# Shaping a nanobody against a bacterial HEPN domain-containing protein

The target was a bacterial HEPN domain-containing protein: MRRETQQLLDKAQRAVVAAETLLDHGDADFAAGRAYYAMFYVAEALLHEKDLRSRKHSGVIALFGETFAKTGAMDAKFHRWLLDAFDKRILADYGVEAVLTREDSAQMIAQAREFLDTVRRLLERKA

The starting nanobody, numbered sequentially along its chain, was: QVQLQESGGGLVQAGGSLRLSCAASGNPYLLYMMGWYRQAPGKEREFVAAIDIDGRPYYADSVKGRFTISRDNAKNTVYLQMNSLKPEDTAVYYCASGGGLYWGQGTQVTVSS

The two are predicted to dock like this:
């Protein structure tokens, strides 16, 4: 596993912990934002192992879908979770209220943790 | 890749109605949430409406009660029924996938007073 890949997975782990802390504090929308970033960093880590990158969030999400979800290399649910989190964050930025409930944020944190754990197992197995 | 094609724009008098359509093709995993944005001359693009794959709609406050978004998953098509149109609704309307991950070319809607 490359050094930058490890750094991205470590950032994803810290983002999951931050999301859990924010949710416990009652900040569901901030918690969901951190959960999104955790999944985003996991996707970047996988792409980095294939020498793929993008400067845009939309580019990372599209590359992950093409490279890992469409091909069956990863369970398609991870791409769906990442895309759903991205969409909800964008709608919240446009002021669409009540998009991110406590329940939505808790589910996103669980999804981010599963995505991170799955990718860690995959990349450690190949090491 | 997702390709989005809008139709149904045009000129209409205030108080009238139009129905926009957006046909989508491409990767089905990228068609989860579909929506409409608009941009008037000299203004920033703004959110209008979105609908998730389960049919749950979201609306900007400025269009609630007047616009209705719907989708036909079998046809990968999203519709925007625009009623009680006002001159302020004049804009280029863009279909978008995933909160703006992919965009159509836009369709002009002009509402005359």
């Amino acid at each position: 596993m490359r050094r930058e890949t490890q750094q991205l997975l470590d950032k994803a782990q810290r983002a999951v912990v931050a999301a859990e802390t924010l949710l416990d504090h009652g900040d569901a929308d901030f918690a969901a934002g951190r959960a999104y970033y955790a999944m985003f960093y996991v996707a970047e880590a996988l792409l980095h192992e294939k020498d793929l990158r993008s400067r845009k969030h939309s580019g990372v999400i599209a590359l992950f879908g093409e490279t890992f979800a469409k091909t069956g290399a990863m369970d398609a649910k991870f791409h769906r979770w990442l895309l759903d989190a991205f969409d909800k964050r964008i709608l919240a930025d446009y002021g669409v209220e009540a998009v991110l409930t406590r329940e939505d944020s808790a589910q996103m944190i669980a999804q981010a943790r599963e995505f991170l754990d799955t990718v860690r197992r995959l990349l450690e197995r190949k090491a | 890749q997702v390709q989005l094609q809008e139709s149904g724009g045009g000129l209409v008098q205030a108080g009238g109605s139009l129905r926009l359509s957006c046909a989508a093709s491409g990767n089905p995993y990228l068609l989860y949430m579909m929506g409409w944005y608009r941009q008037a001359p000299g203004k920033e693009r703004e959110f209008v409406a979105a609908i998730d794959i389960d049919g749950r709609p979201y609306y900007a406050d400025s269009v609630k009660g007047r616009f209705t978004i719907s989708r036909d998953n079998a046809k990968n098509t999203v519709y925007l029924q625009m009623n009680s149109l006002k001159p302020e609704d004049t804009a280029v309307y863009y279909c978008a996938s995933g909160g703006g991950l992919y965009w159509g070319q836009g369709t002009q809607v002009t509402v005359s007073s």

All structures and binding outcomes here were predicted by computer rather than measured.

## Around the three binding loops

The first design combined Y29->F/G99->K, in the nanobody's CDR1 and CDR3 loops. The starting sequence had no reliable placement on the target, so neither original residue had assignable contacts. The predicted effect on binding was detrimental. The variant's placement was also uncertain, leaving the loss unexplained.

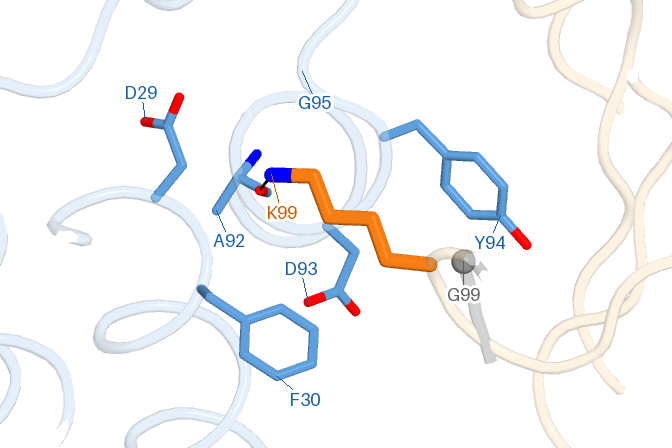
G99->K near target F30, D93 and Y94, with the old binder laid onto the new pose; the old side chain is gray, the new one orange and target residues blue. These views use one predicted model apiece and draw its polar contacts as dashes; a bond that most other predictions lack is treated as absent in the text.

Introduced into the parent sequence, L30->R/Y58->Q, in CDR1 and CDR2, produced a loss in computed binding. Both mutations added polarity, but no dependable pose showed whether that mattered.

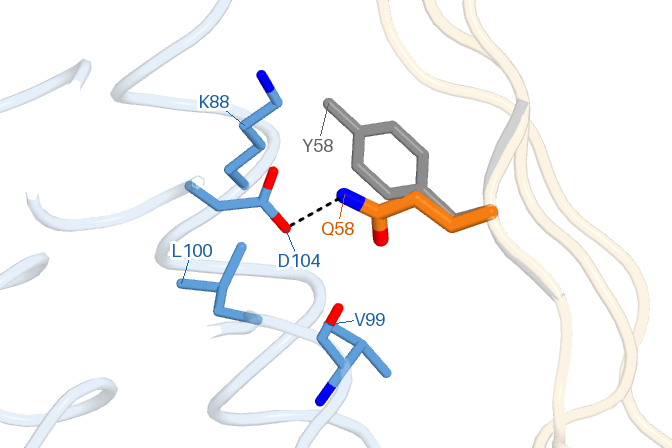
Y58->Q near target K88, V99 and D104, with the old binder laid onto the new pose.

Next, R56->E reversed a charge in CDR2. What followed was impaired binding in the model, again without trustworthy contacts to explain it.

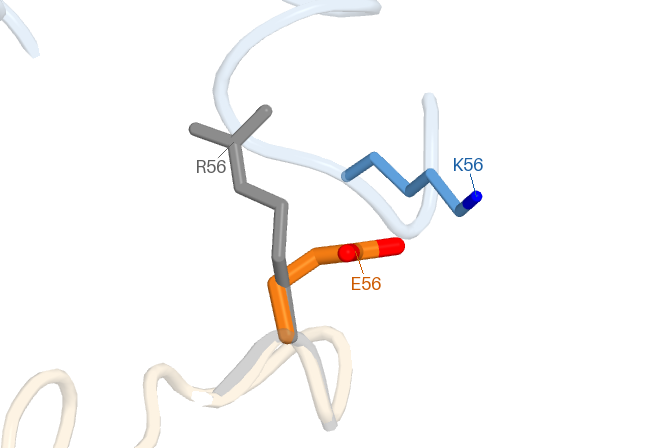
R56->E near target K56, with the old binder laid onto the new pose.

M33->R put a positive charge in place of a hydrophobic CDR1 side chain. It left the predicted hold on the target looser and the pose unresolved, so the starting nanobody remained the parent sequence.

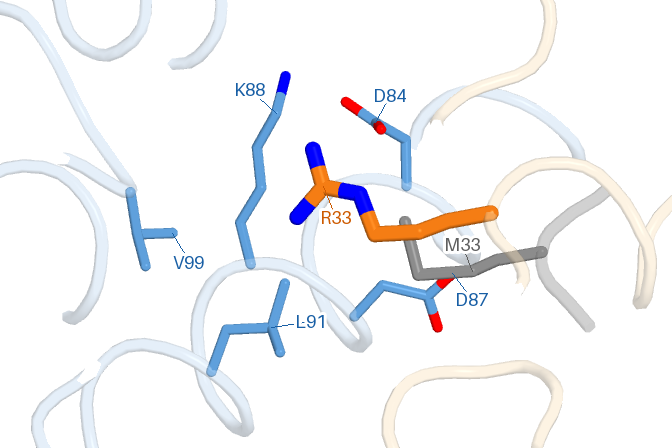
M33->R near target D84, D87, K88 and L91.

The G100->L variant, which added a side chain to CDR3, looked like a better binder in the model. A credible pose emerged, with L100 resting against target I90. Leucine probably supplied a hydrophobic anchor, and may also have stiffened a glycine-rich loop. This design became the parent sequence.

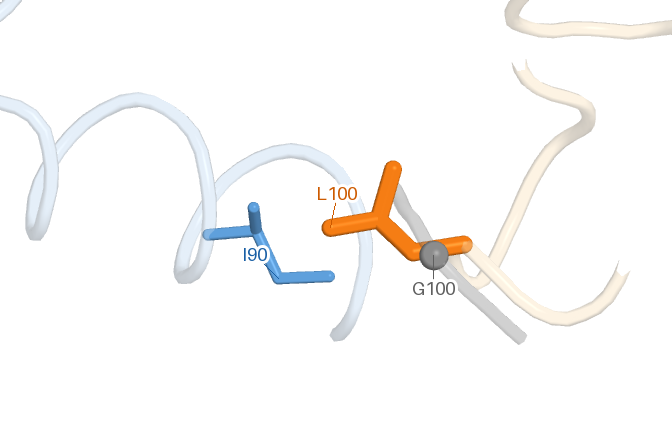
G100->L beside target I90.

## CDR2, CDR3 and the surface around target L91

D54->N removed a charge from a CDR2 residue with no consistent target contact. It was predicted to come out about level with the parent sequence. N54 found no steady partner either, which probably explains the indifference, although binder L30 lost its contact with target L83. The mutation was not kept.

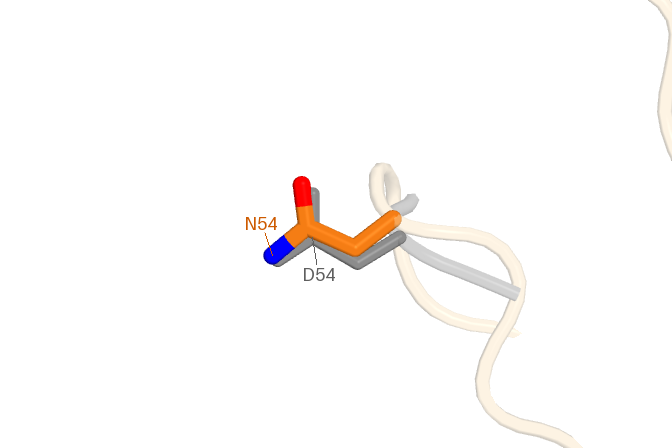
D54->N, with no target residue close enough to draw.

A50->L/L101->T changed a CDR2 alanine lying against target L91 and a CDR3 leucine touching target S58. The computed effect on binding was strongly detrimental, and the pose became uncertain. Leucine may have crowded a snug site, or threonine may have offered too little hydrophobic surface; the pairing could not separate the two.

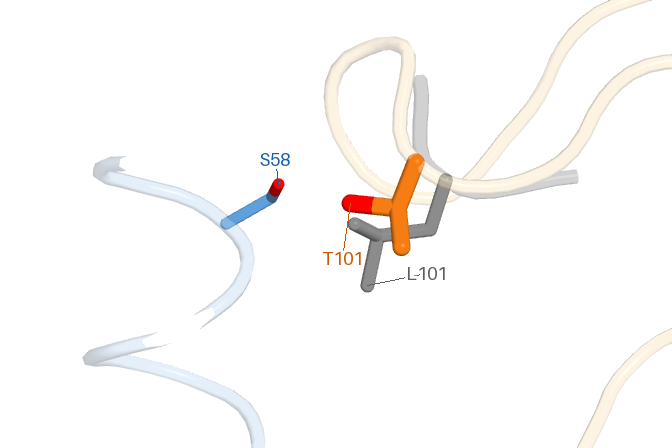
L101->T beside target S58.

Y58->L replaced a CDR2 ring that sat against target L91 and V99. In the parent sequence, it produced a large loss in predicted binding, and the nanobody could no longer be placed reliably. Hydrophobicity alone seemed insufficient, perhaps because branched leucine cannot reproduce a broad, flat ring.

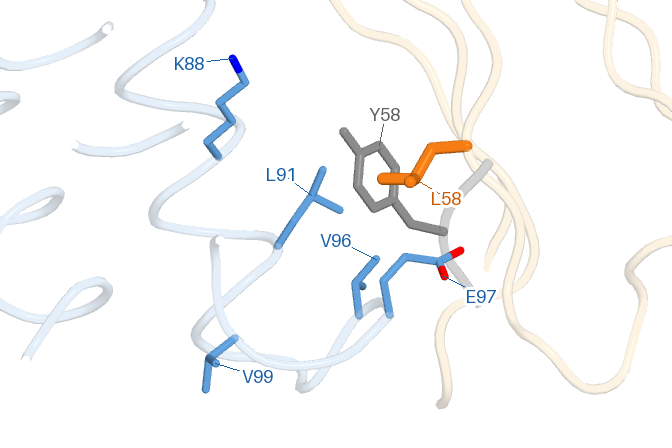
Y58->L near target K88, L91, V96 and V99.

Y58->F/Y59->S altered the same ring along with its neighbor, which only grazed target V96. Weaker modelled binding followed, with no dependable pose. Either the missing hydroxyl at 58 or lost support for the loop at 59 could have contributed.

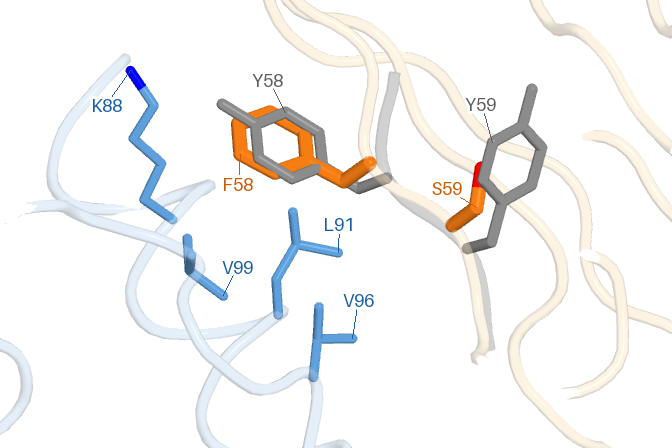
Y58->F/Y59->S near target L91, V96 and V99.

G99->Y enlarged a CDR3 glycine whose backbone hydrogen-bonded to target D87. It left the predicted grip far looser and the placement unclear. A backbone that close to the target may leave little room for a side chain, or may need a bend that glycine adopts most easily.

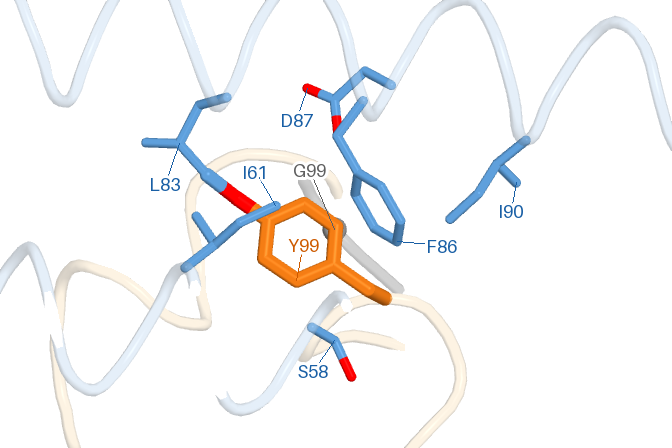
G99->Y near target I61, F86, D87 and I90.

The Y58->D/Y59->N variant replaced the two tyrosines facing target L91, V99 and V96. It looked like a far worse binder in the model and had no convincing pose. Trading an aromatic ring for a charge beside hydrophobic residues was plausibly costly, though Y59->N may have shared the blame. The parent sequence still carried only G100->L.

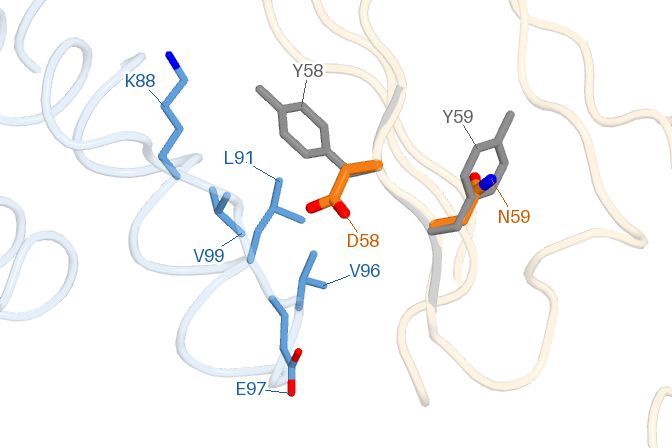
Y58->D/Y59->N laid onto the earlier design's pose, near target L91, V96, E97 and V99.

## The loops along the target helices

Y32->N shortened a CDR1 residue that leaned on target R80. It was predicted to come out ahead of the parent sequence. N32 lay against target L83 and hydrogen-bonded to D87, whose carboxylate is a natural partner for an amide.

The pose also shifted. Binder N27 gained a hydrogen bond to target E66, and binder Y29 left target A76 and gained G65 and K70. Binder L30 parted from target L83, while binder D61 moved away from the like-charged target E97. The benefit may have come from this resettling as much as from the new bond. Y32->N joined G100->L in the parent sequence.

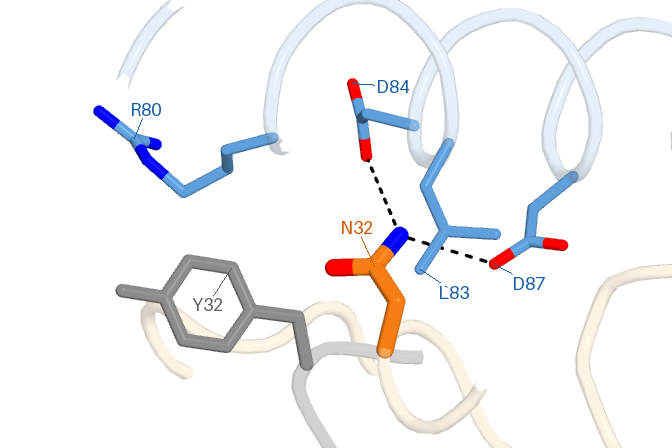
Y32->N near target R80, L83, D84 and D87.

I53->E placed an acid at a CDR2 position with no lasting target contact. Its effect on computed binding was severely detrimental. E53 merely brushed target R80, while binder N32 gave up its bond to D87 and turned to R80, touching it and bonding to its backbone. Binder Y29 and L30 lost target K70 and A62, respectively. The mutation seemed to act indirectly, by unsettling CDR1.

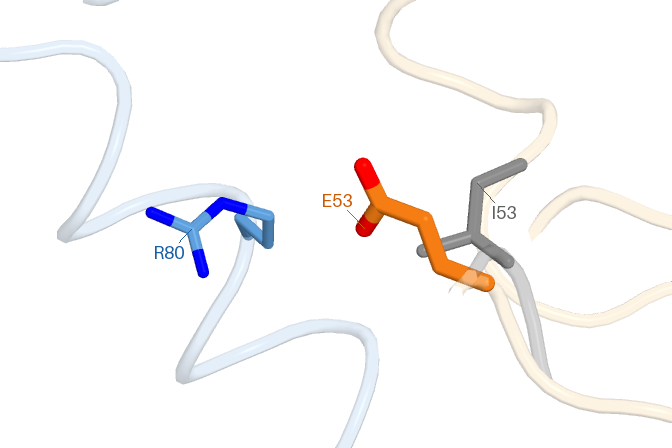
I53->E beside target R80.

Y29->S trimmed a CDR1 tyrosine that nestled among target G65, E66, K70 and H79 and made a backbone hydrogen bond to H79. Introduced into the parent sequence, it reduced predicted binding. S29 only skimmed target H79 and L83. A new hydrogen bond from binder R56 to the backbone of target A98 apparently could not make up for the ring's lost surface.

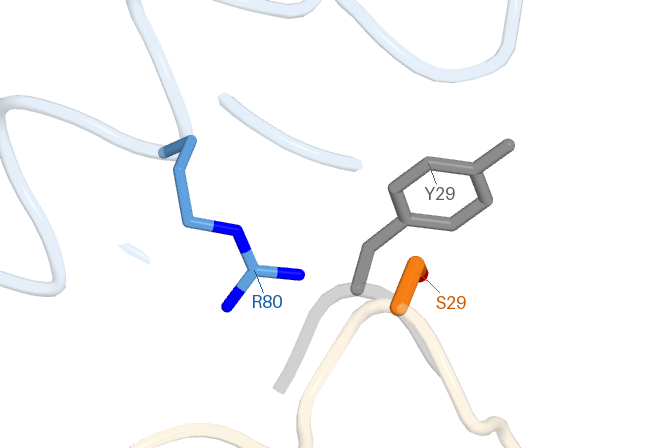
Y29->S near target R80, with the old binder laid onto the new pose.

Y29->D/G99->K changed that tyrosine together with the glycine bonded to target D87. A large impairment of modelled binding followed, and no reliable pose remained. Given the single mutations at these positions, both losing the ring and crowding the glycine site were plausible causes.

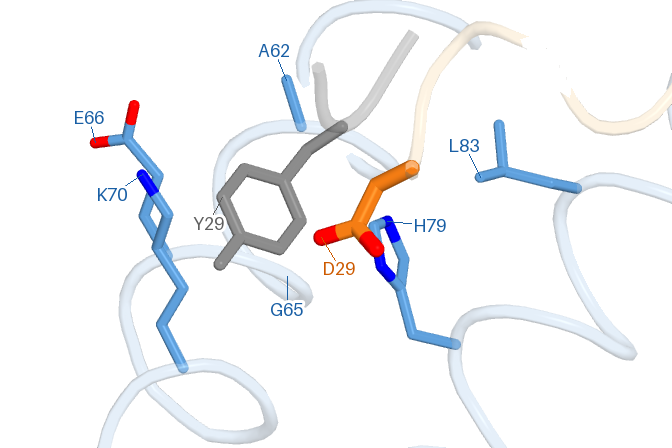
Y29->D near target G65, E66, K70 and H79.

## Around target D87, V99 and R80

Y58->F/G99->K altered the CDR2 ring, now resting on target V99, and the same glycine beside target D87. It left the computed hold far looser, with the placement in doubt. Lysine might have paired with D87, but its bulk was the likelier problem, judging from G99->Y; it was never tried alone.

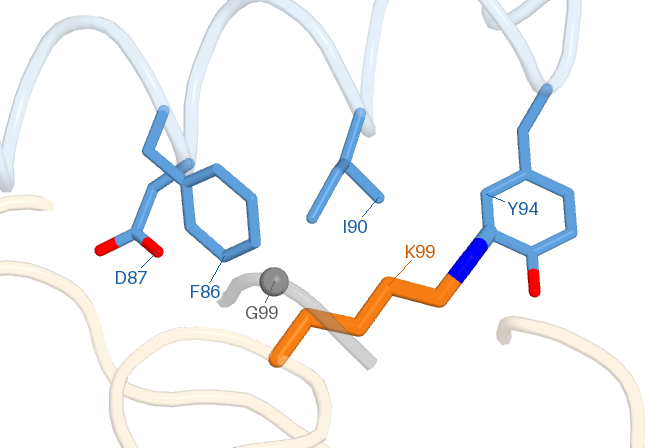
G99->K near target F86, D87, I90 and Y94.

M33->I/Y58->F paired the same ring mutation with one in CDR1, where methionine touched target D87, K88 and L91 and bonded to D87 through its backbone. This variant looked like a better binder than the parent sequence in the model. I33 kept all those contacts, while F58 reached target A98 as well as V99. A less flexible side chain at 33 or a more hydrophobic ring at 58 could have helped, but neither was isolated. Both were carried forward.

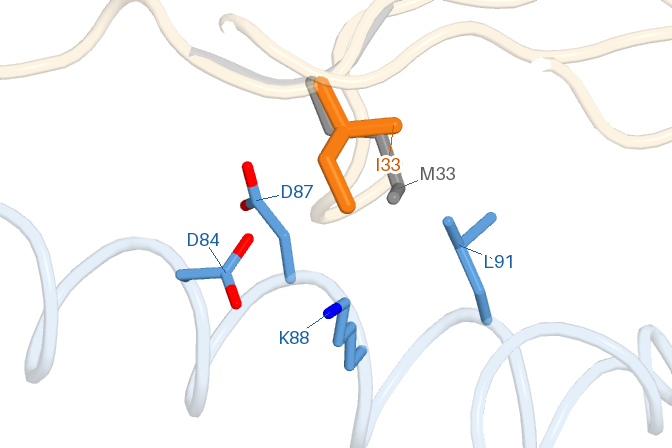
M33->I near target D84, D87, K88 and L91.

I53->E was then made in this parent sequence, where the isoleucine lightly touched target R80. It was predicted to fall far behind, and no credible pose survived to show why. One possibility is that an added acid was unwelcome near a target helix bearing D84 and D87.

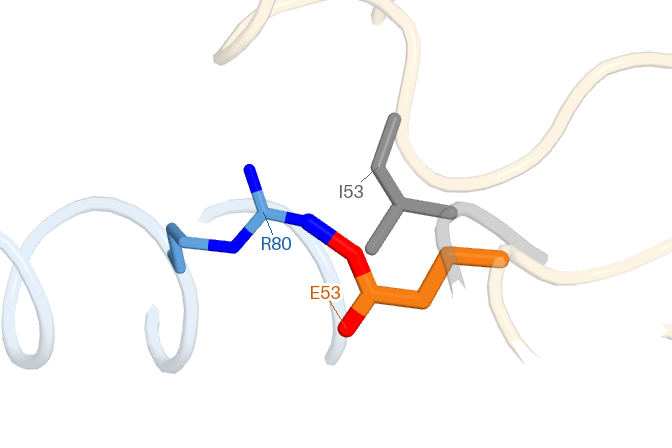
I53->E beside target R80.

## The interface as a whole

The best design carried Y32->N/M33->I/Y58->F/G100->L. It had a confidently modelled interface and was predicted to bind far better than the starting nanobody.

Its sequence was: QVQLQESGGGLVQAGGSLRLSCAASGNPYLLNIMGWYRQAPGKEREFVAAIDIDGRPFYADSVKGRFTISRDNAKNTVYLQMNSLKPEDTAVYYCASGGLLYWGQGTQVTVSS

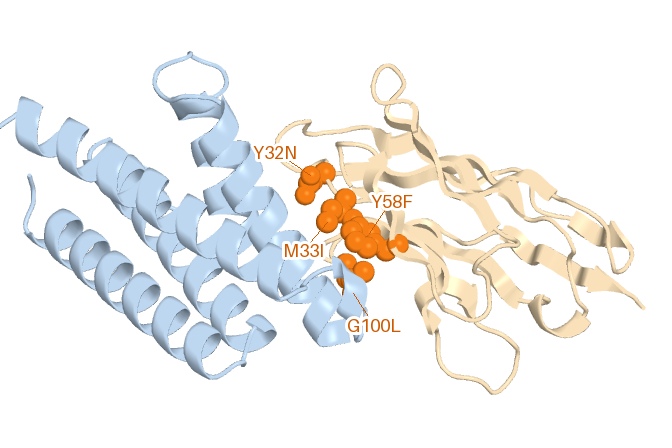
The final complex, with the target pale blue, the binder pale orange and side chains that differ from the start as orange spheres.

The predictions favored a polar center around target D87, which hydrogen-bonded to the binder's backbone at I33 and G99 and to the small amide of N32. In the final design, N32 also bonded to target D84. Elsewhere, binder N27 bonded to target E66, and binder R56 formed a salt bridge with target D104 despite lying near K88.

Around that center, they favored hydrophobic side chains: leucine at binder position 100 against target I90, L91 and Y94, a nonpolar residue at 33 against K88 and L91, and aromatic rings at 29, beside K70 and H79, and at 58, over A98 and V99. Binder L30 and L101 and the framework residues Y37, R45 and F47 completed the surface.

The changes to avoid, by these predictions, were removing either ring, adding bulk at binder G99, placing arginine at 33, combining A50->L with L101->T, and putting glutamate at 53, even though that position hardly met the target.